The target is a ferredoxin from Thermoactinomycetaceae, a member of a family of small iron-sulfur proteins that carry electrons.

Target sequence: MSKVQVMCDGTLFQYEATEGSNFLLEAISESIPIPFKCTKGNCAKCYVKITSGGDHLSEPTEREYHHIGEEGLAEGNRLACQCFVYGDVEAVIEPR

Starting nanobody (VHH) sequence: EVQLVESGGGLVQAGGSLRLSCVASGIIEDDTLLAWYRQPPGNERDWVATILYGQSVYADSVKGRFTVSRDNAKNTLYLQMNSLEPEDTATYYCWDNDRDIWGQGTLVTVSS

Predicted complex (target, then binder):
Amino acid sequence: MSKVQVMCDGTLFQYEATEGSNFLLEAISESIPIPFKCTKGNCAKCYVKITSGGDHLSEPTEREYHHIGEEGLAEGNRLACQCFVYGDVEAVIEPR
Amino acid sequence: EVQLVESGGGLVQAGGSLRLSCVASGIIEDDTLLAWYRQPPGNERDWVATILYGQSVYADSVKGRFTVSRDNAKNTLYLQMNSLEPEDTATYYCWDNDRDIWGQGTLVTVSS
Repeated sequence: MSKVQVMCDGTLFQYEATEGSNFLLEAISESIPIPFKCTKGNCAKCYVKITSGGDHLSEPTEREYHHIGEEGLAEGNRLACQCFVYGDVEAVIEPR
Repeated sequence: EVQLVESGGGLVQAGGSLRLSCVASGIIEDDTLLAWYRQPPGNERDWVATILYGQSVYADSVKGRFTVSRDNAKNTLYLQMNSLEPEDTATYYCWDNDRDIWGQGTLVTVSS
């Protein structure tokens, strides 16, 4: 189990995630008001900023490189629907 | 163009089981987020369960009693409902996130 902390519009959500779980799906389960439109990485609506533990997530996808760019990825920006969690992580999510 | 059609609803006694089906007229894949919602009579539509990448999550009120699954070869989403309670009475809808489409709903009535 990995410890996940998510700050969303001033509210801190803390939960444990099973190894390999999808970030967006776990956020939905925890009732975090994460914006999303698609889950294939095409719409770039599920934007999240990783503040700690970015190396504990699955590697950035080609879709993430396309929408976010190398500089944005280096700053910790990811698409939640493309992220799978393998270790402790901290993130900030913009509300819808 | 793509449509979702729910089926399997009906009248069942408390403690009973039902399996709902949702057939899509288009291709669904593992990275298609699919969900079940329900609308109890006179109330707002409530989230029930979501499936994505073969992983599933549930509302607290149905956890342990309901199971969502999919068969991509048949373009079908299922909801297995066990240990049904009168509070589960609702019209059940399936939803395809990417296309933002809903089915017409199937009514489940649980009698005491």

Residues are numbered sequentially along each chain, without an antibody numbering scheme. The site on the target comprises a loop from Phe36 to Lys40, a helix bearing Leu25 and Ser29, and the strand residues Gly20 to Asn22 and Phe84. The nanobody's CDR1 and CDR3 meet the loop, while CDR2 lies mainly across the helix and strands. All structures here are computed, and every statement about binding derives from a prediction rather than a measurement.

## Leu52Trp + Tyr53Phe

The predicted interaction of the Leu52Trp + Tyr53Phe variant is far weaker than that of the starting design. In the original CDR2, Leu52 rests against target Leu25 and Thr39, and Tyr53 against target Phe84. The mutations add bulk at one position and remove a hydroxyl at the next, and the variant cannot be placed reliably on the target.

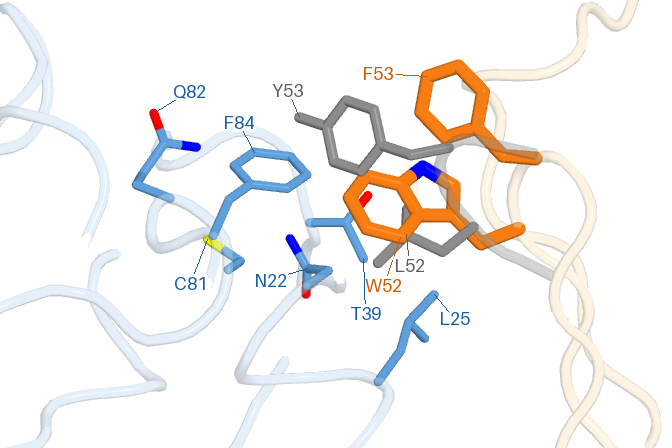
Leu52Trp + Tyr53Phe near target Leu25, Thr39 and Phe84, with old side chains in gray, new ones in orange and target residues in blue. In every panel, a dashed line is a polar contact in that particular model; the text counts only contacts that most of the models share.

## Leu52Trp

Once Leu52Trp is introduced alone, the nanobody is predicted to bind much more loosely than the starting design. No dependable complex emerges, so this mutation suffices to disrupt the modelled interface. The indole is probably too large for the space between target Leu25 and Thr39.

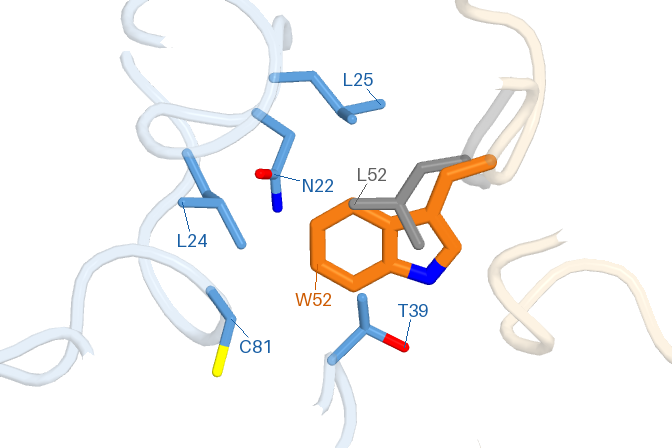
Leu52Trp beside target Leu25 and Thr39.

## Leu52Ile + Ser56Pro

With Leu52Ile + Ser56Pro, the nanobody is expected to bind far less avidly than the starting design. Ser56 only grazes target Leu25, but proline could distort CDR2, while the branching of isoleucine could spoil the fit against target Leu25 and Thr39. The bound geometry is too uncertain to separate these explanations.

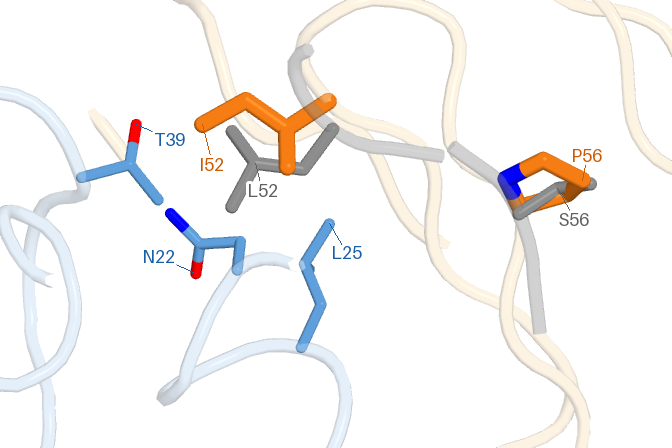
Leu52Ile + Ser56Pro with target Asn22, Leu25 and Thr39.

## Tyr53Leu

The modelled interaction of the Tyr53Leu variant loses much of the starting design's strength. No reliable binding mode remains. Leucine is hydrophobic, but it may be a poor substitute for a flat ring against target Phe84.

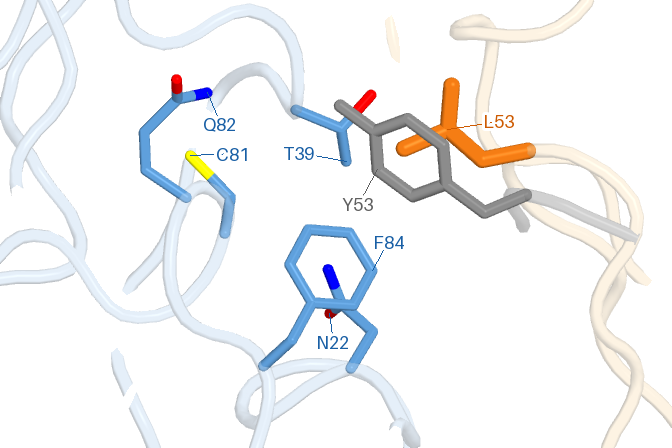
Tyr53Leu near target Asn22 and Phe84.

## Leu33Phe

Once Leu33Phe is made in CDR1, predicted binding is far looser than at the start. Leu33 sits against target Phe36 and Thr39, and its backbone forms a hydrogen bond to the latter. The variant's position is unresolved, but a larger side chain could plausibly push that backbone away from the target loop.

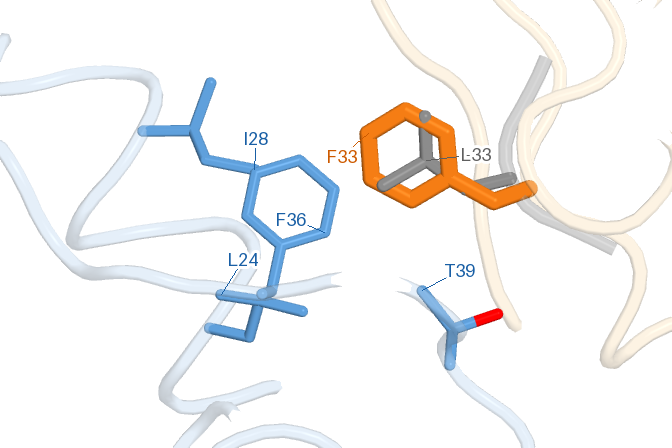
Leu33Phe among target Ile28, Phe36 and Thr39.

## Leu33Asn + Gln55Met

With Leu33Asn + Gln55Met, computed affinity falls well below that of the starting design. Gln55, in CDR2, lies on target Ser21 and hydrogen-bonds to the backbone of target Gly20 and Asn22. Methionine lacks its amide, and Asn33 brings a polar group to a hydrophobic contact. Either could explain why no convincing complex forms.

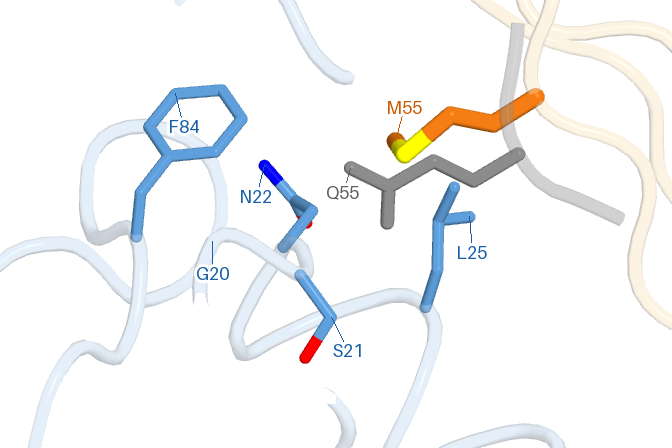
Gln55Met beside target Gly20, Ser21 and Asn22.

## Gln55Ile

The Gln55Ile variant makes a much weaker predicted interaction than the starting design. It too lacks a trustworthy placement. An isoleucine side chain cannot form hydrogen bonds, which suggests that the bonds from Gln55 to the target strand help anchor CDR2.

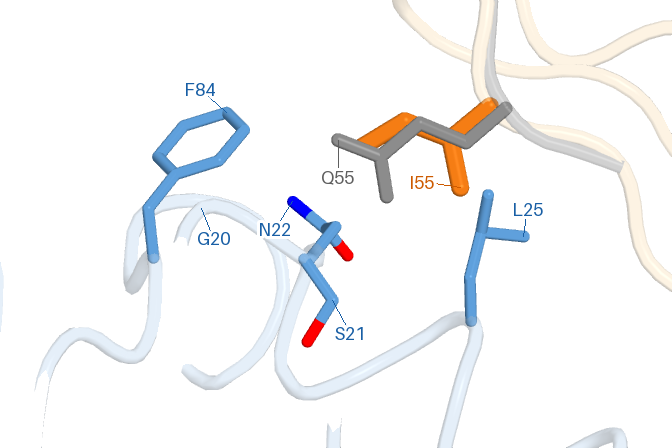
Gln55Ile with target Gly20, Ser21 and Asn22.

## Tyr53Glu + Gln55Asn

Once it carries Tyr53Glu + Gln55Asn, the nanobody is modelled as binding far more loosely, and the starting sequence remains the best design so far. The new contacts cannot be assigned. Glutamate replaces the ring beside target Phe84 with a charge, and asparagine, one carbon shorter than glutamine, may not reach the target backbone.

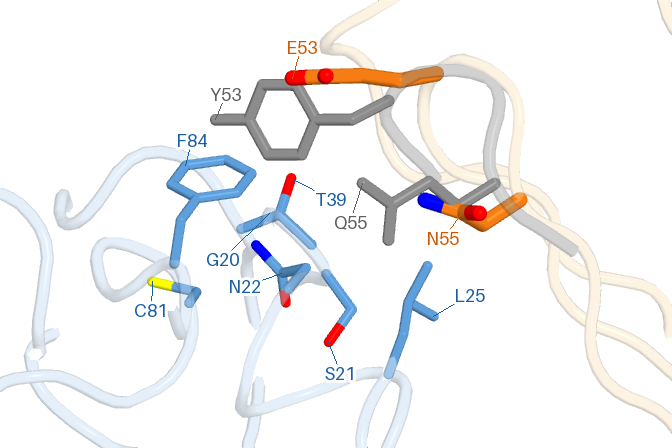
Tyr53Glu + Gln55Asn near target Gly20, Asn22 and Phe84.

## Thr50Phe

With Thr50Phe, the nanobody is expected to bind more avidly than the starting design. In CDR2, Thr50 touches target Leu25, whereas Phe50 reaches Ile28 on the same target helix. The larger nonpolar surface appears to outweigh a lost contact between binder Asn97 and target Phe36. This variant becomes the best design so far, and Phe50 is carried forward.

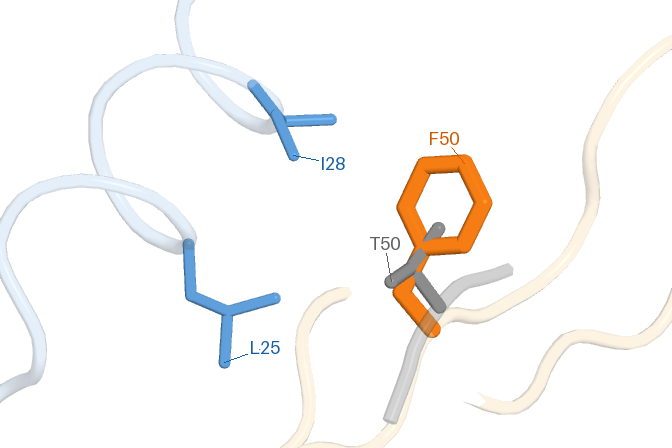
Thr50Phe beside target Leu25 and Ile28.

## Tyr53Leu alongside Phe50

When Tyr53Leu is added to the Thr50Phe design, the predicted interaction weakens greatly. The complex is again poorly defined, so the new helix contact apparently cannot compensate for losing the ring next to target Phe84.

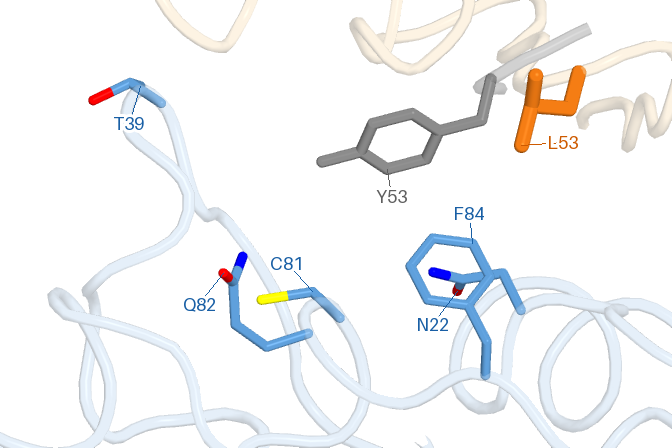
Tyr53Leu with target Asn22, Thr39 and Phe84.

## Asp31Val + Phe50Tyr

Once Asp31Val + Phe50Tyr is introduced, the nanobody is predicted to bind more loosely than the best design so far. Val31, in CDR1, keeps the backbone hydrogen bond to target Thr39 and still touches target Lys40, but that lysine loses both its salt bridge to Asp31 and its hydrogen bond to binder Thr32. Tyr50 still meets target Ile28. The lost polar contacts are the likelier cause, although neither mutation is tested alone.

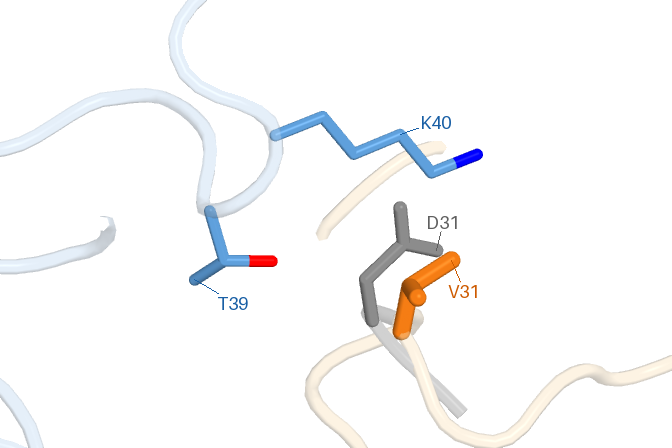
Asp31Val beside target Thr39 and Lys40.

## Thr32Ser + Tyr53Arg

With Thr32Ser + Tyr53Arg, expected binding is far weaker than in the best design so far. Ser32 loses the hydrogen bond to target Lys40 and merely brushes the loop, while Arg53 makes scant contact with target Phe84. A new contact between binder Gln55 and target Asn22 seems insufficient to offset these losses.

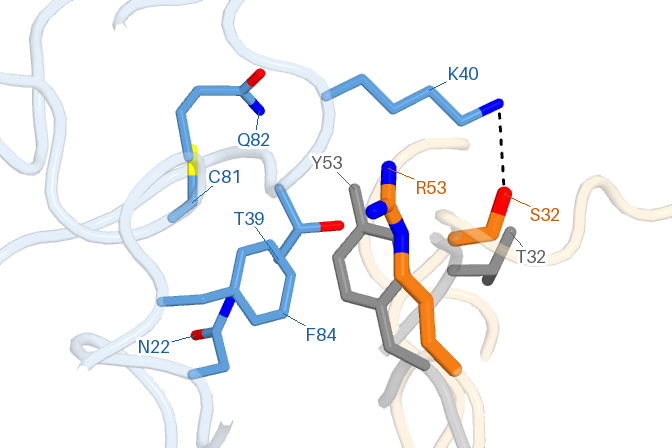
Thr32Ser + Tyr53Arg near target Thr39, Lys40 and Phe84.

## Val57Lys + Asp98Glu

The modelled interaction of the Val57Lys + Asp98Glu variant gains strength over the best design so far. Lys57, in CDR2, preserves valine's contacts with target Leu25 and Ser29 and adds a salt bridge to target Glu26, as befits a long aliphatic chain with a charged tip. In CDR3, Glu98 rests on target Lys40 and keeps the salt bridge, but loses the hydrogen bond to the backbone of target Thr39.

Nearby, binder Leu33 shifts its packing from target Thr39 to Ile28, Phe50 gains target Leu25, and Tyr53 gains target Asn22. The new salt bridge is a plausible contributor, but its effect is not isolated. Both mutations are carried forward.

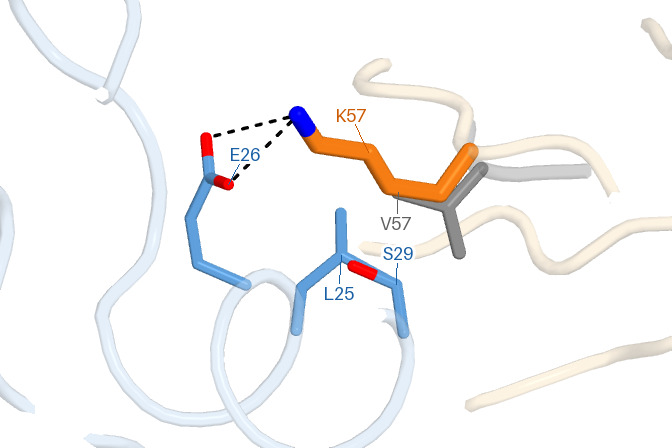
Val57Lys with target Leu25, Glu26 and Ser29.

## Tyr53His + Glu98Asp

Once Tyr53His + Glu98Asp is introduced, the nanobody is predicted to bind more tightly than the best design so far. His53 keeps a ring against target Asn22 and Phe84, though it gives up a hydrogen bond that Tyr53 makes to the backbone of target Thr39 in the preceding design. The restored Asp98 bonds to both the backbone and side chain of that threonine, touches target Cys38 and retains the salt bridge to target Lys40. Binder Leu33 also regains its packing with target Thr39. The gain may come from either mutation, and both are kept.

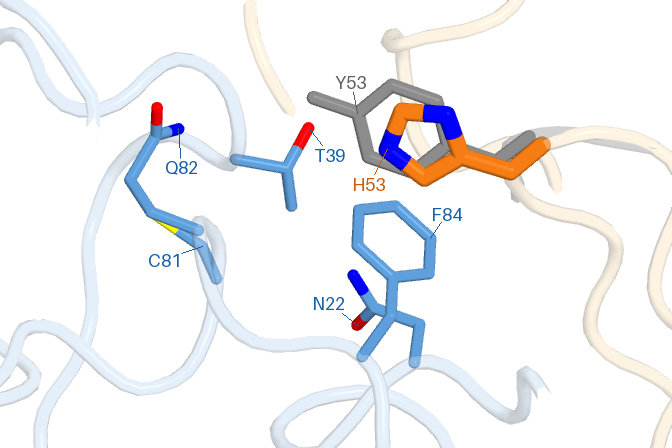
Tyr53His near target Asn22, Thr39 and Phe84.

## Leu33Thr + Leu52Pro

With Leu33Thr + Leu52Pro, the nanobody is expected to bind far less avidly than the best design so far. Together the two leucines cover target Leu25, Ile28, Phe36 and Thr39. No credible complex is obtained, perhaps because smaller residues leave this surface unfilled or because proline reshapes CDR2.

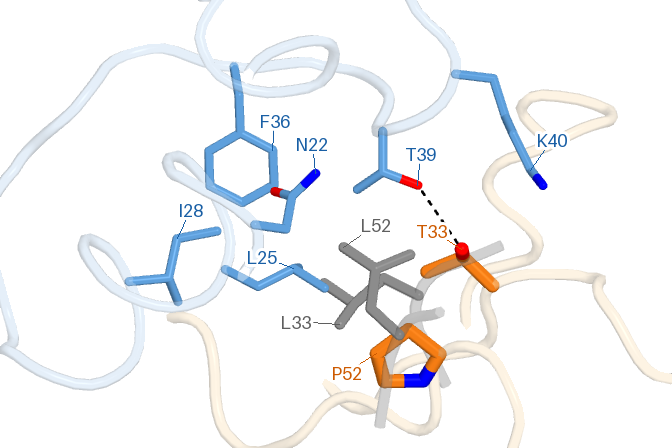
Leu33Thr + Leu52Pro among target Leu25, Ile28, Phe36 and Thr39.

## Asn97Lys

The computed interaction of the Asn97Lys variant is much weaker than that of the best design so far. Asn97, in CDR3, hydrogen-bonds to the backbone of target Lys37, whereas Lys97 simply leans on target Phe36 and Lys37. Binder Asp31 also loses its backbone hydrogen bond to target Lys40. The missing bonds, and possibly repulsion from the target's lysines, may account for the decline.

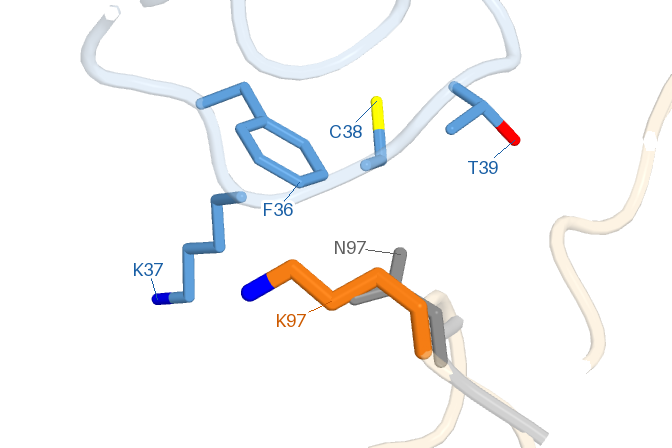
Asn97Lys beside target Phe36 and Lys37.

## The resulting design and the target's preferences

The best design overall carries Thr50Phe + Tyr53His + Val57Lys, with Asp98 as at the start, and is predicted to bind far better than the starting nanobody.

Final sequence: EVQLVESGGGLVQAGGSLRLSCVASGIIEDDTLLAWYRQPPGNERDWVAFILHGQSKYADSVKGRFTVSRDNAKNTLYLQMNSLEPEDTATYYCWDNDRDIWGQGTLVTVSS

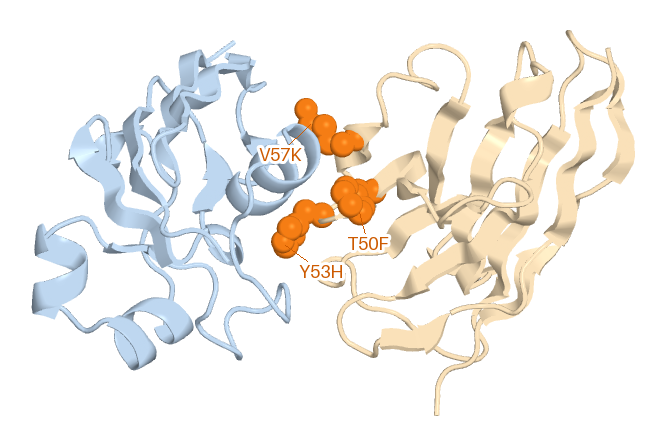
The whole final complex, with the target in pale blue, the binder in pale orange and the side chains that differ from the start as orange spheres.

At the target loop, the predictions favor short acidic and polar side chains: binder Asp31, Thr32 and Asp98 around target Thr39 and Lys40, and Asn97 against the backbone of target Lys37. Between loop and helix they favor leucine at binder positions 33 and 52, where every variant with a replacement fares much worse.

Along the target helix, the preferred design offers a large hydrophobic residue at position 50 for target Leu25 and Ile28 and a lysine at 57 for target Glu26, with framework Trp47 resting on target Ser29. At the strands, the predictions favor histidine or tyrosine at binder position 53 against target Phe84, and glutamine at 55 to reach the target backbone. They disfavor enlarging either leucine, removing the ring at 53, replacing hydrogen-bonding side chains with nonpolar ones, and placing a lysine at 97 beside the basic target loop.